# Fitting a minibinder to a PadR family regulator

A lone tryptophan stands out in this binding site, on a strand near several arginines and beside helices that display tyrosines, a glutamate and a proline. The target is a PadR family transcriptional regulator from Paraburkholderia, possibly just one domain of it, and the binder is a helical protein of 85 residues.

Target sequence: MHAIVHALSLTGPVKADKSLSSHIDLTILAALDKQPMHGYALIAHLREVSDGLFDFPEGTIYPVLHALEQKGFVESDWEIGESGRKRRSYSITAAGKTELAGKAARWAQFSKAIDRFLRAAKVPKKA

Starting binder: PPPNMPPEVAAKLAEMKTTLNALLAEINAAGDDSPVAKKLKKATKKLLKDIEKVEKKDATDYTDDLDYLYYNLYSIIFKWADYIQ

Predicted complex (target, then binder):
């Protein structure tokens, strides 16, 4: 039991800011909506787009990909990688696009609400 | 470990083996000889052999090897979670 709990935990050695890790599935679905990606390409993409803020290890990304696939939001197939060895390519599904749209709408509402409080406090917005 | 293998790759391979061996120990302690349990043990042992094959490679870029191993690792871990539930 303890080994499986550790293996499935998303509380591993990711950065301490829990609010960043709680939106991993949103960022993965958004990335895959642009194009199919391998797991390592996805890790690099999330890091690059976020200017290093989303620097997630394999132990965080691969379990989320499996969970999203189990839920039917992504699908995957083997293809030949640059080395000639097989790589697992992930694609967003129609159900995944619907889930992404819902998550994006909820994020827009949340961020708008936070922005109203920040304007009242005169705290500068980040870019 | 091979002389050109990055230390972080060696650490990742060791962690995978520790995780899989801990899972095998738990299923063996449960004493379940069902077809589902036997199939899960066989798949886990096969992945351990695949990890050992990568451990013998002397390279600097293990990206494709690690992609293959991590996909199968978490595929097995999710099957383990279903078995325990």
């Amino acid at each position: 039991m303890h080994a499986i709990v550790h293996a499935l935990s998303l509380t591993g050695p990711v950065k301490a800011d829990k609010s960043l890790s709680s939106h991993i599935d949103l960022t993965i679905l958004a990335a895959l909506d642009k194009q199919p990606m391998h797991g390592y390409a996805l890790i690099a993409h999330l890091r690059e787009v976020s200017d290093g803020l989303f620097d997630f290890p394999e132990g965080t990304i691969y379990p989320v990909l499996h969970a999203l696939e189990q839920k039917g939001f992504v699908e995957s197939d083997w293809e030949i990688g640059e080395s000639g060895r097989k790589r697992r390519s992930y694609s967003i599904t129609a159900a995944g696009k619907t889930e992404l749209a819902g998550k994006a709408a909820r994020w827009a509402q949340f961020s708008k609400a936070i922005d109203r409080f920040l304007r009242a406090a005169k705290v500068p917005k980040k870019a | 470990p091979p002389p050109n293998m990055p230390p972080e790759v060696a650490a990742k391979l060791a962690e995978m083996k520790t995780t899989l061996n801990a899972l095998l120990a738990e299923i063996n302690a449960a004493g379940d000889d069902s077809p589902v349990a036997k199939k899960l043990k066989k798949a886990t042992k096969k992945l351990l052999k695949d990890i050992e094959k990568v451990e013998k490679k002397d390279a600097t870029d293990y990206t494709d090897d690690l992609d293959y191993l991590y996909y199968n690792l978490y595929s097995i871990i999710f099957k383990w979670a279903d078995y325990i539930q």

All structures here are computed models, and all outcomes are predictions drawn from them, not measurements.

The starting binder meets the target through helices 1 and 3. Every change is made to the binder, and each design is built on and compared with the best so far, called the reference.

## 1. K12G+A81Y

What happens with glycine in helix 1 and tyrosine late in helix 3?

Prediction: Computed binding goes down sharply. In the reference, Lys12 forms a salt bridge with the target's Glu58, and Ala81 touches the target's Ile4. The new design has no reliable docked arrangement. Glycine may loosen the helix, or tyrosine may crowd its neighbors, but this pair cannot tell us which. The starting binder remains the reference.

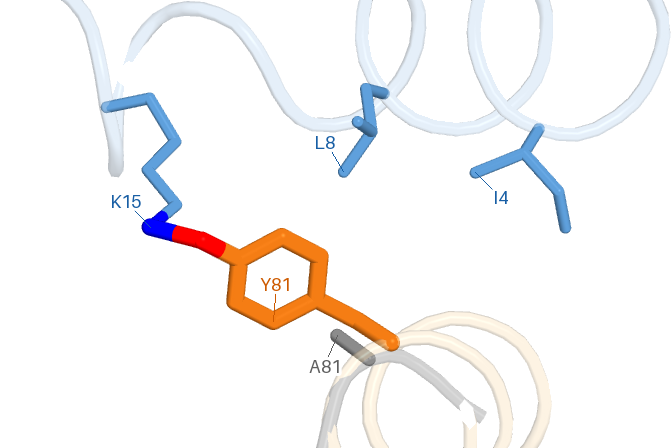
The A81Y change near target Ile4, Leu8 and Lys15, with the old side chain gray, the new one orange and target residues blue. The close-ups each come from a single predicted structure, whose polar contacts are dashed; the description keeps to bonds found in a majority of the models.

## 2. D67Q+Y70F

How does helix 3 respond to losing a charge and a hydroxyl?

Prediction: The design is expected to be a much weaker binder. Asp67 hydrogen-bonds to the target's Tyr62 and the backbone of its Arg88, while Tyr70 rests against target Glu58 and Tyr62. With both replaced, the model cannot place the binder with confidence. Glutamine's neutral amide may be a poor substitute for the carboxylate, though either change could be responsible.

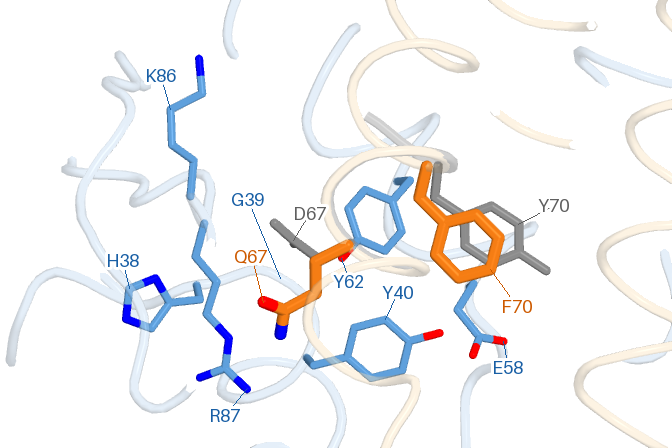
D67Q+Y70F overlaid on the reference's pose, near target Tyr40, Glu58, Tyr62 and Arg87.

## 3. Y74Q

Can glutamine stand in for a tyrosine in helix 3?

Prediction: Predicted affinity decreases steeply. The binder's Tyr74 lies across the target's Gly59, Tyr62 and Pro63, and the glutamine version finds no dependable binding position. Glycine and proline offer a surface that suits a flat ring, which a flexible polar chain probably covers poorly.

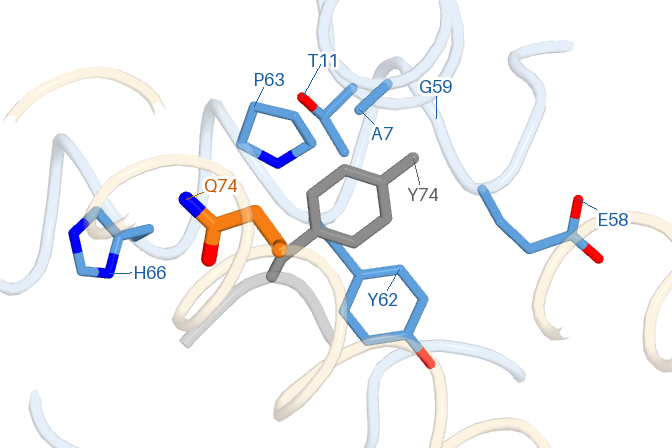
Y74Q beside target Gly59, Tyr62 and Pro63.

## 4. Y74F

What if that position keeps its ring but has no hydroxyl?

Prediction: This change is predicted to weaken binding, though less than glutamine does. Phe74 retains the contacts with target Gly59, Tyr62 and Pro63 and adds Leu10 and Thr11. The binder's Thr19 also reaches target Leu10. The ring seems to do much of the work, but the contacts do not reveal why the hydroxyl helps.

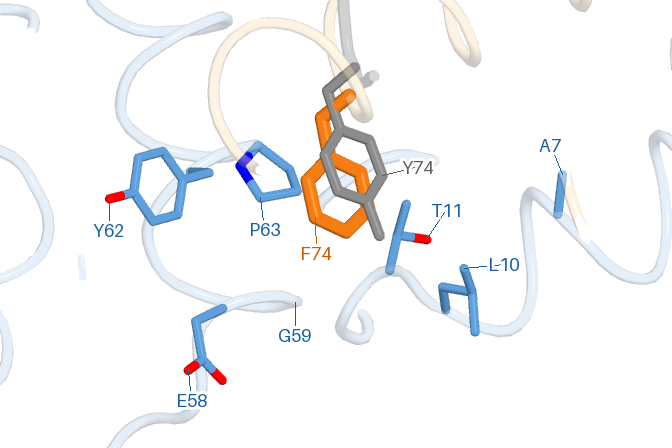
Y74F among target Leu10, Thr11, Gly59, Tyr62 and Pro63.

## 5. E26D

Does the length of this acidic side chain in helix 1 matter?

Prediction: Computed binding stays about level. Glu26 touches the target's Met1 and Ala3 and hydrogen-bonds to their backbone. Asp26 touches the same pair, with its backbone bonds going to His2 and Ala3. The target's N-terminus appears to accommodate either length, and the reference keeps glutamate.

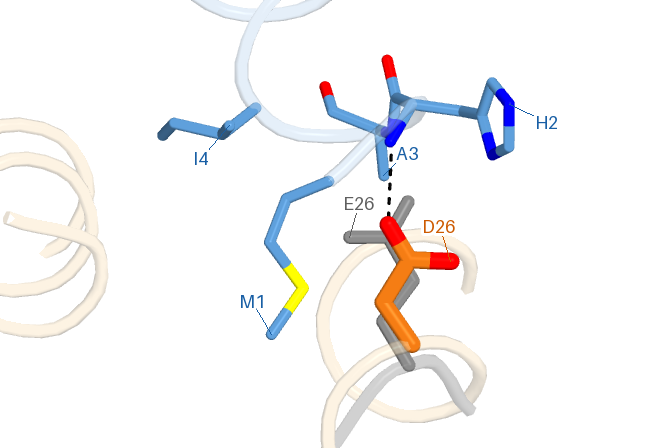
E26D at the target's Met1, His2 and Ala3.

## 6. L66F

Leu66, in binder helix 3, leans on the target's Tyr40, so how does an aromatic ring fare there?

Prediction: Predicted affinity decreases. Phe66 still meets Tyr40 and gains no other partner. The contacts leave the loss unexplained, although a rigid ring may fit this space less comfortably than branched leucine.

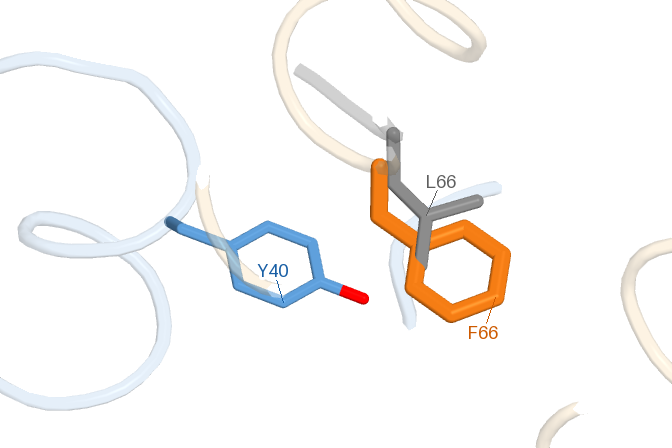
L66F next to target Tyr40.

## 7. A81K

What does a long, charged side chain do late in helix 3?

Prediction: The design is expected to be a stronger binder. Like alanine, Lys81 touches the target's Ile4. Next door, the binder's Asp82 gains a hydrogen bond to target Gln70, while binder Leu23 loses target Ala3 and Ile4, and Glu26 loses its bond to target Met1. The benefit may therefore be indirect, through a small adjustment in how helix 3 sits. This design becomes the reference.

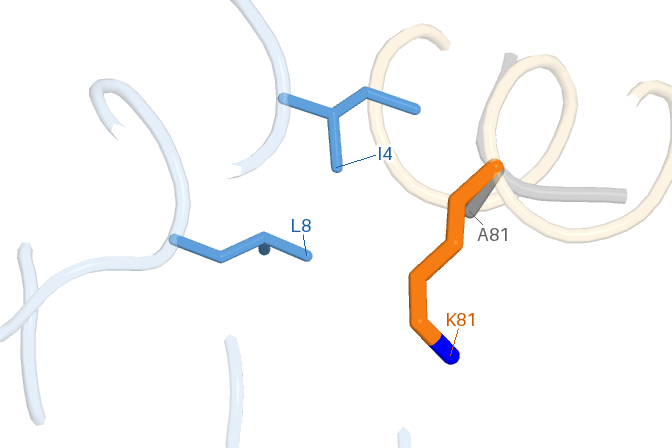
A81K near target Ile4 and Leu8.

## 8. Y70W

How does a larger ring fare midway along helix 3?

Prediction: Computed binding goes up. Tyr70 contacts the target's Glu58 and Tyr62, and Trp70 keeps both while also packing against and hydrogen-bonding to Tyr40. The binder's Asp67 now touches Tyr40 too, although its Trp80 and Lys81 leave target Ile4. The broad indole plausibly helps by spanning the space between the target's tyrosines. Trp70 joins Lys81 in the new reference.

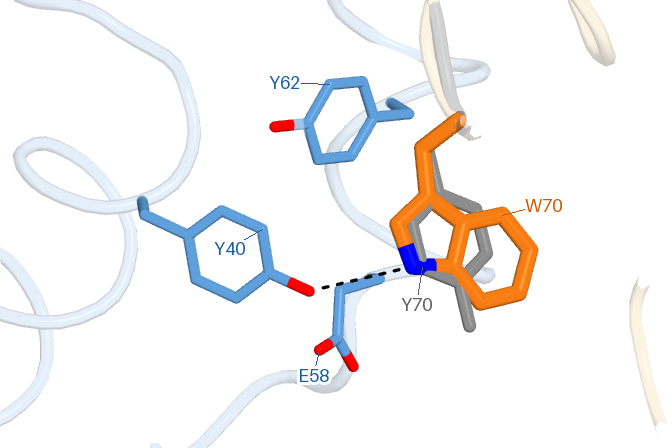
Y70W with target Tyr40, Glu58 and Tyr62.

## 9. F78E

Can an acid take the place of a phenylalanine in helix 3?

Prediction: The change is predicted to weaken binding greatly. The binder's Phe78 covers target Leu10, Pro63, His66 and Ala67, whereas Glu78 holds no lasting contact. The binder shifts, bringing helix 1 against target Ala7 and Leu10 but giving up contacts with Tyr40, Glu58 and Gln70. This largely nonpolar patch probably offers a carboxylate little in return for shedding water.

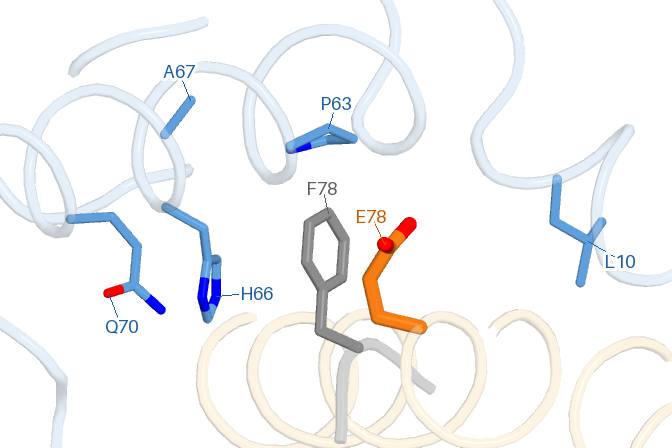
F78E facing target Leu10, Pro63, His66 and Ala67.

## 10. E26Q

What follows from removing the charge at binder position 26?

Prediction: Predicted affinity is essentially unchanged. In the current reference, Glu26 touches the target's His2 and Ile4 and bonds to the Ile4 backbone. Gln26 simply touches target Leu8. Such readily exchanged contacts probably contribute little, and the reference stands.

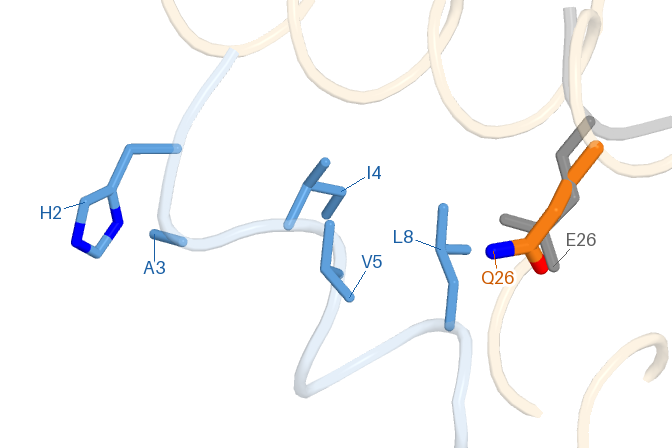
E26Q near target His2, Ile4 and Leu8.

## 11. D67E

What if the binder's Asp67 keeps its charge and grows by one carbon?

Prediction: A weaker binder is expected. Asp67 sits against target Tyr40 and Arg87, hydrogen-bonding to Tyr62 and the Arg88 backbone. Glu67 bonds instead to target His38 and the Tyr40 backbone. Aspartate's short reach seems to position the carboxylate where it can link a target helix to a strand, and the substitute bonds apparently do not compensate.

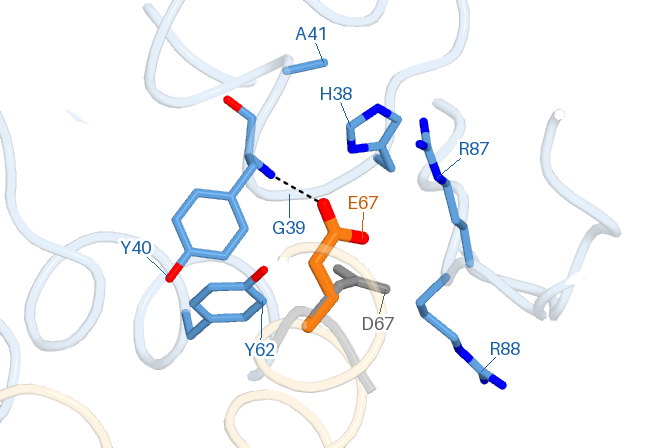
D67E amid target His38, Tyr40, Tyr62, Arg87 and Arg88.

## 12. L66Y

How does tyrosine compare with leucine at binder position 66?

Prediction: Computed binding drops a long way. Leucine nestles against the target's Tyr40, but with tyrosine no trustworthy complex emerges. Together with L66F, this suggests that the space is awkward for a ring, and that a hydroxyl adds bulk or polarity it cannot accommodate.

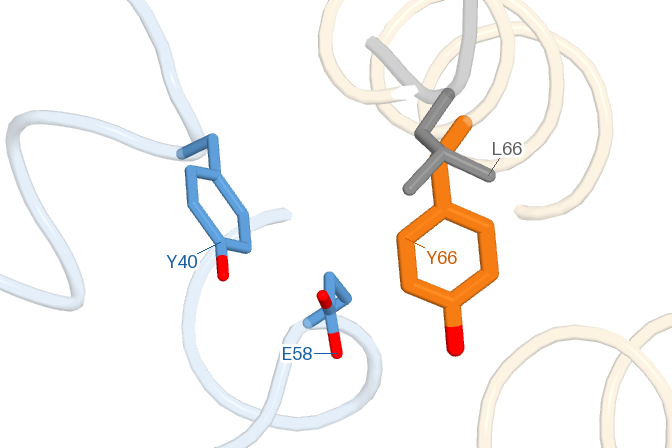
L66Y near target Tyr40 and Glu58.

## 13. K12A

What is the salt bridge from helix 1 worth?

Prediction: Expected binding is much the same. Ala12 gives up lysine's pairing with target Glu58 and has no stable partner. Elsewhere, binder Leu23, Glu26 and Tyr74 pick up contacts with the target's N-terminal segment. The bridge looks dispensable, so its loss alone is unlikely to explain design 1, although that design used an earlier reference. Lys12 stays.

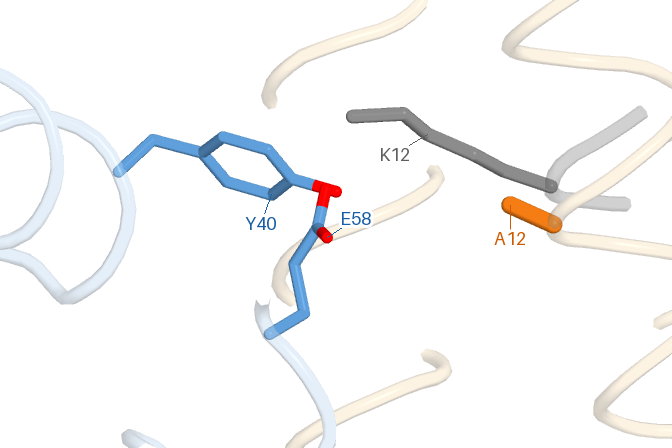
K12A near target Tyr40 and Glu58.

## 14. I77V

Does trimming a hydrophobic side chain in helix 3 make a difference?

Prediction: Computed binding hardly moves. Both Ile77 and Val77 touch the target's Leu8, and the binder's Glu26 gains a bond to the backbone of target Ala3. The smaller branched side chain seems sufficient, but it gives no reason to replace the reference.

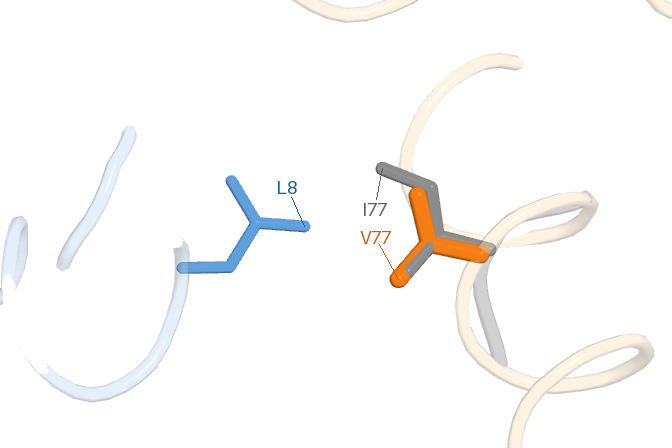
I77V beside target Leu8.

## 15. I84F

What does a ring do at the far end of helix 3?

Prediction: Predicted affinity holds roughly steady. Ile84 touches the target's His2, while Phe84 touches Met1 and Ile4. Binder Leu23 and Glu26 regain contacts with the target's N-terminus, but Asp82 loses its bond to target Gln70. Rearranging this edge again brings no clear benefit, so isoleucine stays.

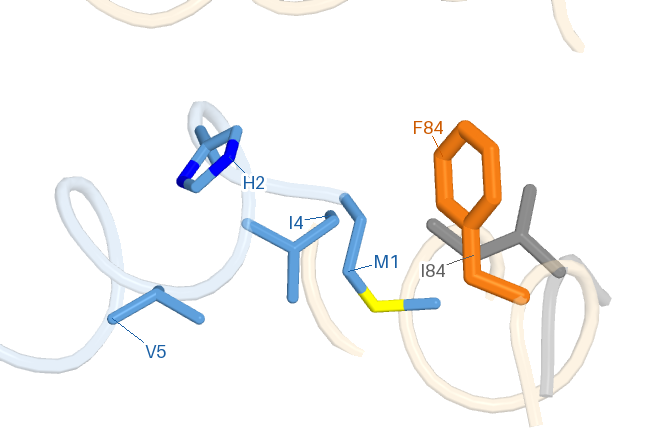
I84F by target Met1, His2 and Ile4.

## 16. D67M

Can a nonpolar side chain occupy binder position 67?

Prediction: The design is expected to be a far weaker binder. Methionine cannot reproduce aspartate's hydrogen bonds to target Tyr62 and the Arg88 backbone, and the model settles on no convincing placement. With the glutamate result, this suggests that the position needs both a suitable polar group and a short reach.

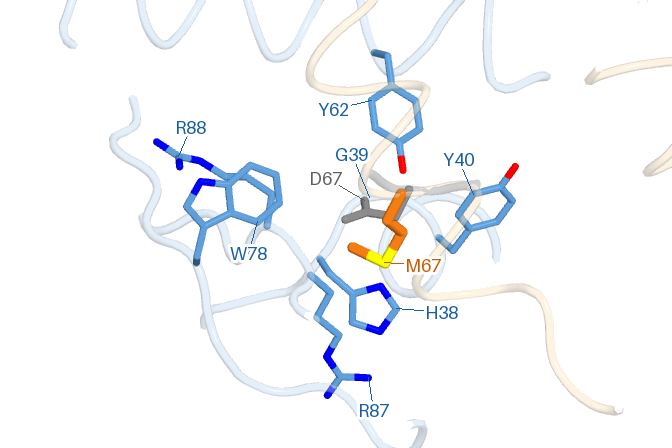
D67M overlaid on the reference's pose, near target Tyr40, Tyr62, Arg87 and Arg88.

## 17. D64Y+L73K

What comes of a tyrosine early in helix 3 and a lysine farther along?

Prediction: The pair is predicted to strengthen binding. Asp64 touches target Arg87 and bonds to the backbone of target Ser83. Tyr64 gives up that bond and lies against both Arg85 and Arg87, while the binder's Trp70 adds a contact with target Gly59. Neither leucine nor lysine at position 73 consistently touches the target.

Aromatic rings pair well with arginine's flat, charged group, which makes Tyr64 a plausible contributor, but neither change is tested alone. Both enter the new reference.

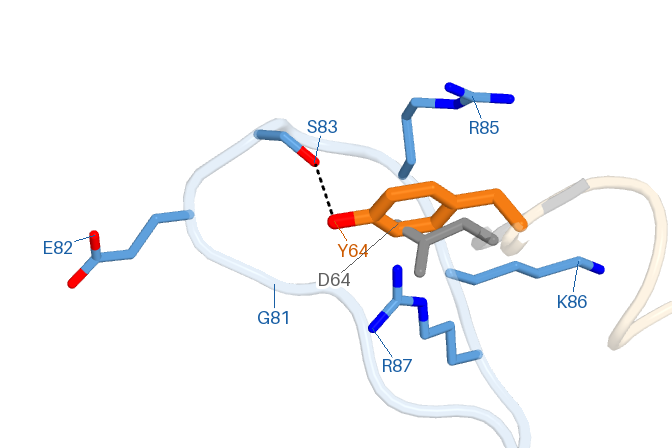
D64Y beside target Ser83, Arg85 and Arg87.

## 18. W70E+Y74A

What happens when two rings in helix 3 become an acid and an alanine?

Prediction: Predicted affinity decreases markedly. Unlike Trp70, Glu70 misses target Tyr40 and Gly59, and it puts a negative charge close to target Glu58. Ala74 still touches target Tyr62 and Pro63 but no longer Gly59. The binder's Phe78 also trades target Pro63 for Gln70. Charge repulsion and lost aromatic coverage may both contribute, in unknown shares.

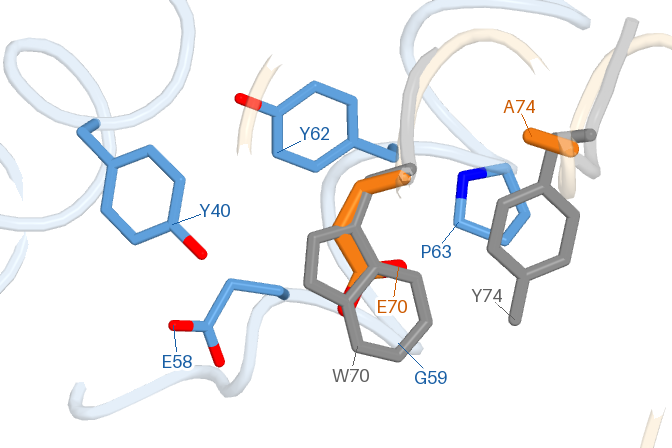
W70E+Y74A against target Tyr40, Glu58, Gly59, Tyr62 and Pro63.

## 19. Y64L

Can leucine play tyrosine's part at binder position 64?

Prediction: Computed binding goes down substantially. Leu64 touches the same target residues, Arg85 and Arg87, so the partners alone do not explain the drop. Arginines can engage tyrosine's ring or the earlier aspartate's charge, and leucine may fall short because it offers neither. The reference keeps Tyr64.

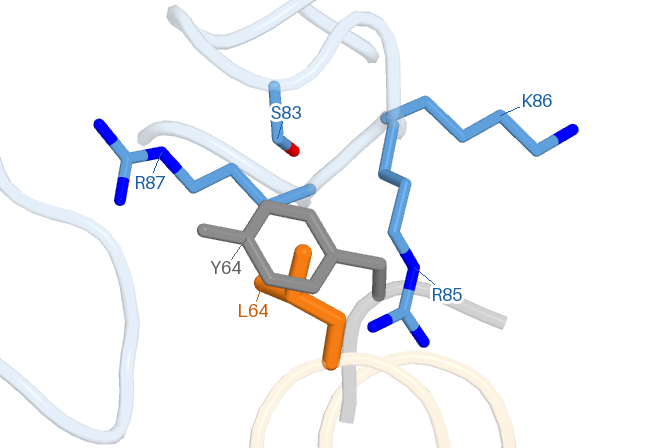
Y64L next to target Arg85 and Arg87.

## What this target wants from a binder

Design 17 is the best overall, carrying D64Y+Y70W+L73K+A81K. Its modeled interface is confident, and it is predicted to bind far more strongly than the starting binder.

Final binder: PPPNMPPEVAAKLAEMKTTLNALLAEINAAGDDSPVAKKLKKATKKLLKDIEKVEKKDATDYTYDLDYLWYNKYSIIFKWKDYIQ

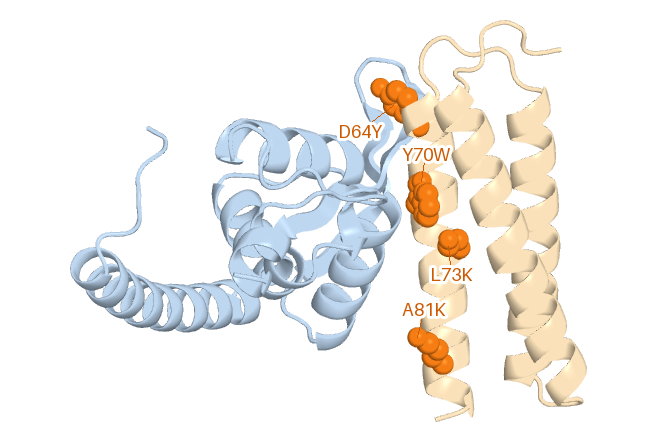
The whole final complex, with the target pale blue, the binder pale orange and side chains that differ from the start as orange spheres.

The predictions favor an interface carried by binder helix 3, with aromatic side chains along it. Trp70 spans target Tyr40, Glu58, Gly59 and Tyr62. Tyr74 covers target Gly59, Tyr62 and Pro63, and Phe78 covers Pro63, His66 and Ala67. Tyr64 meets the target's Arg85 and Arg87. The binder's Tyr68 and Tyr71 rest on the target's lone site tryptophan, Trp78, though neither is varied here.

Among these rings, the models prefer a short acid at position 67, bonded to target Tyr62 and the Arg88 backbone, and leucine at 66, against target Tyr40. Lys81 is favored too, perhaps indirectly. Positions 12, 26, 77 and 84 tolerate the single changes tried.

The predictions argue against rings at 66, longer or nonpolar side chains at 67, leucine at 64, and replacing the rings at 74 or 78 with polar side chains. An acid at 70, close to the target's Glu58, also looks risky, although it is tested only alongside another change.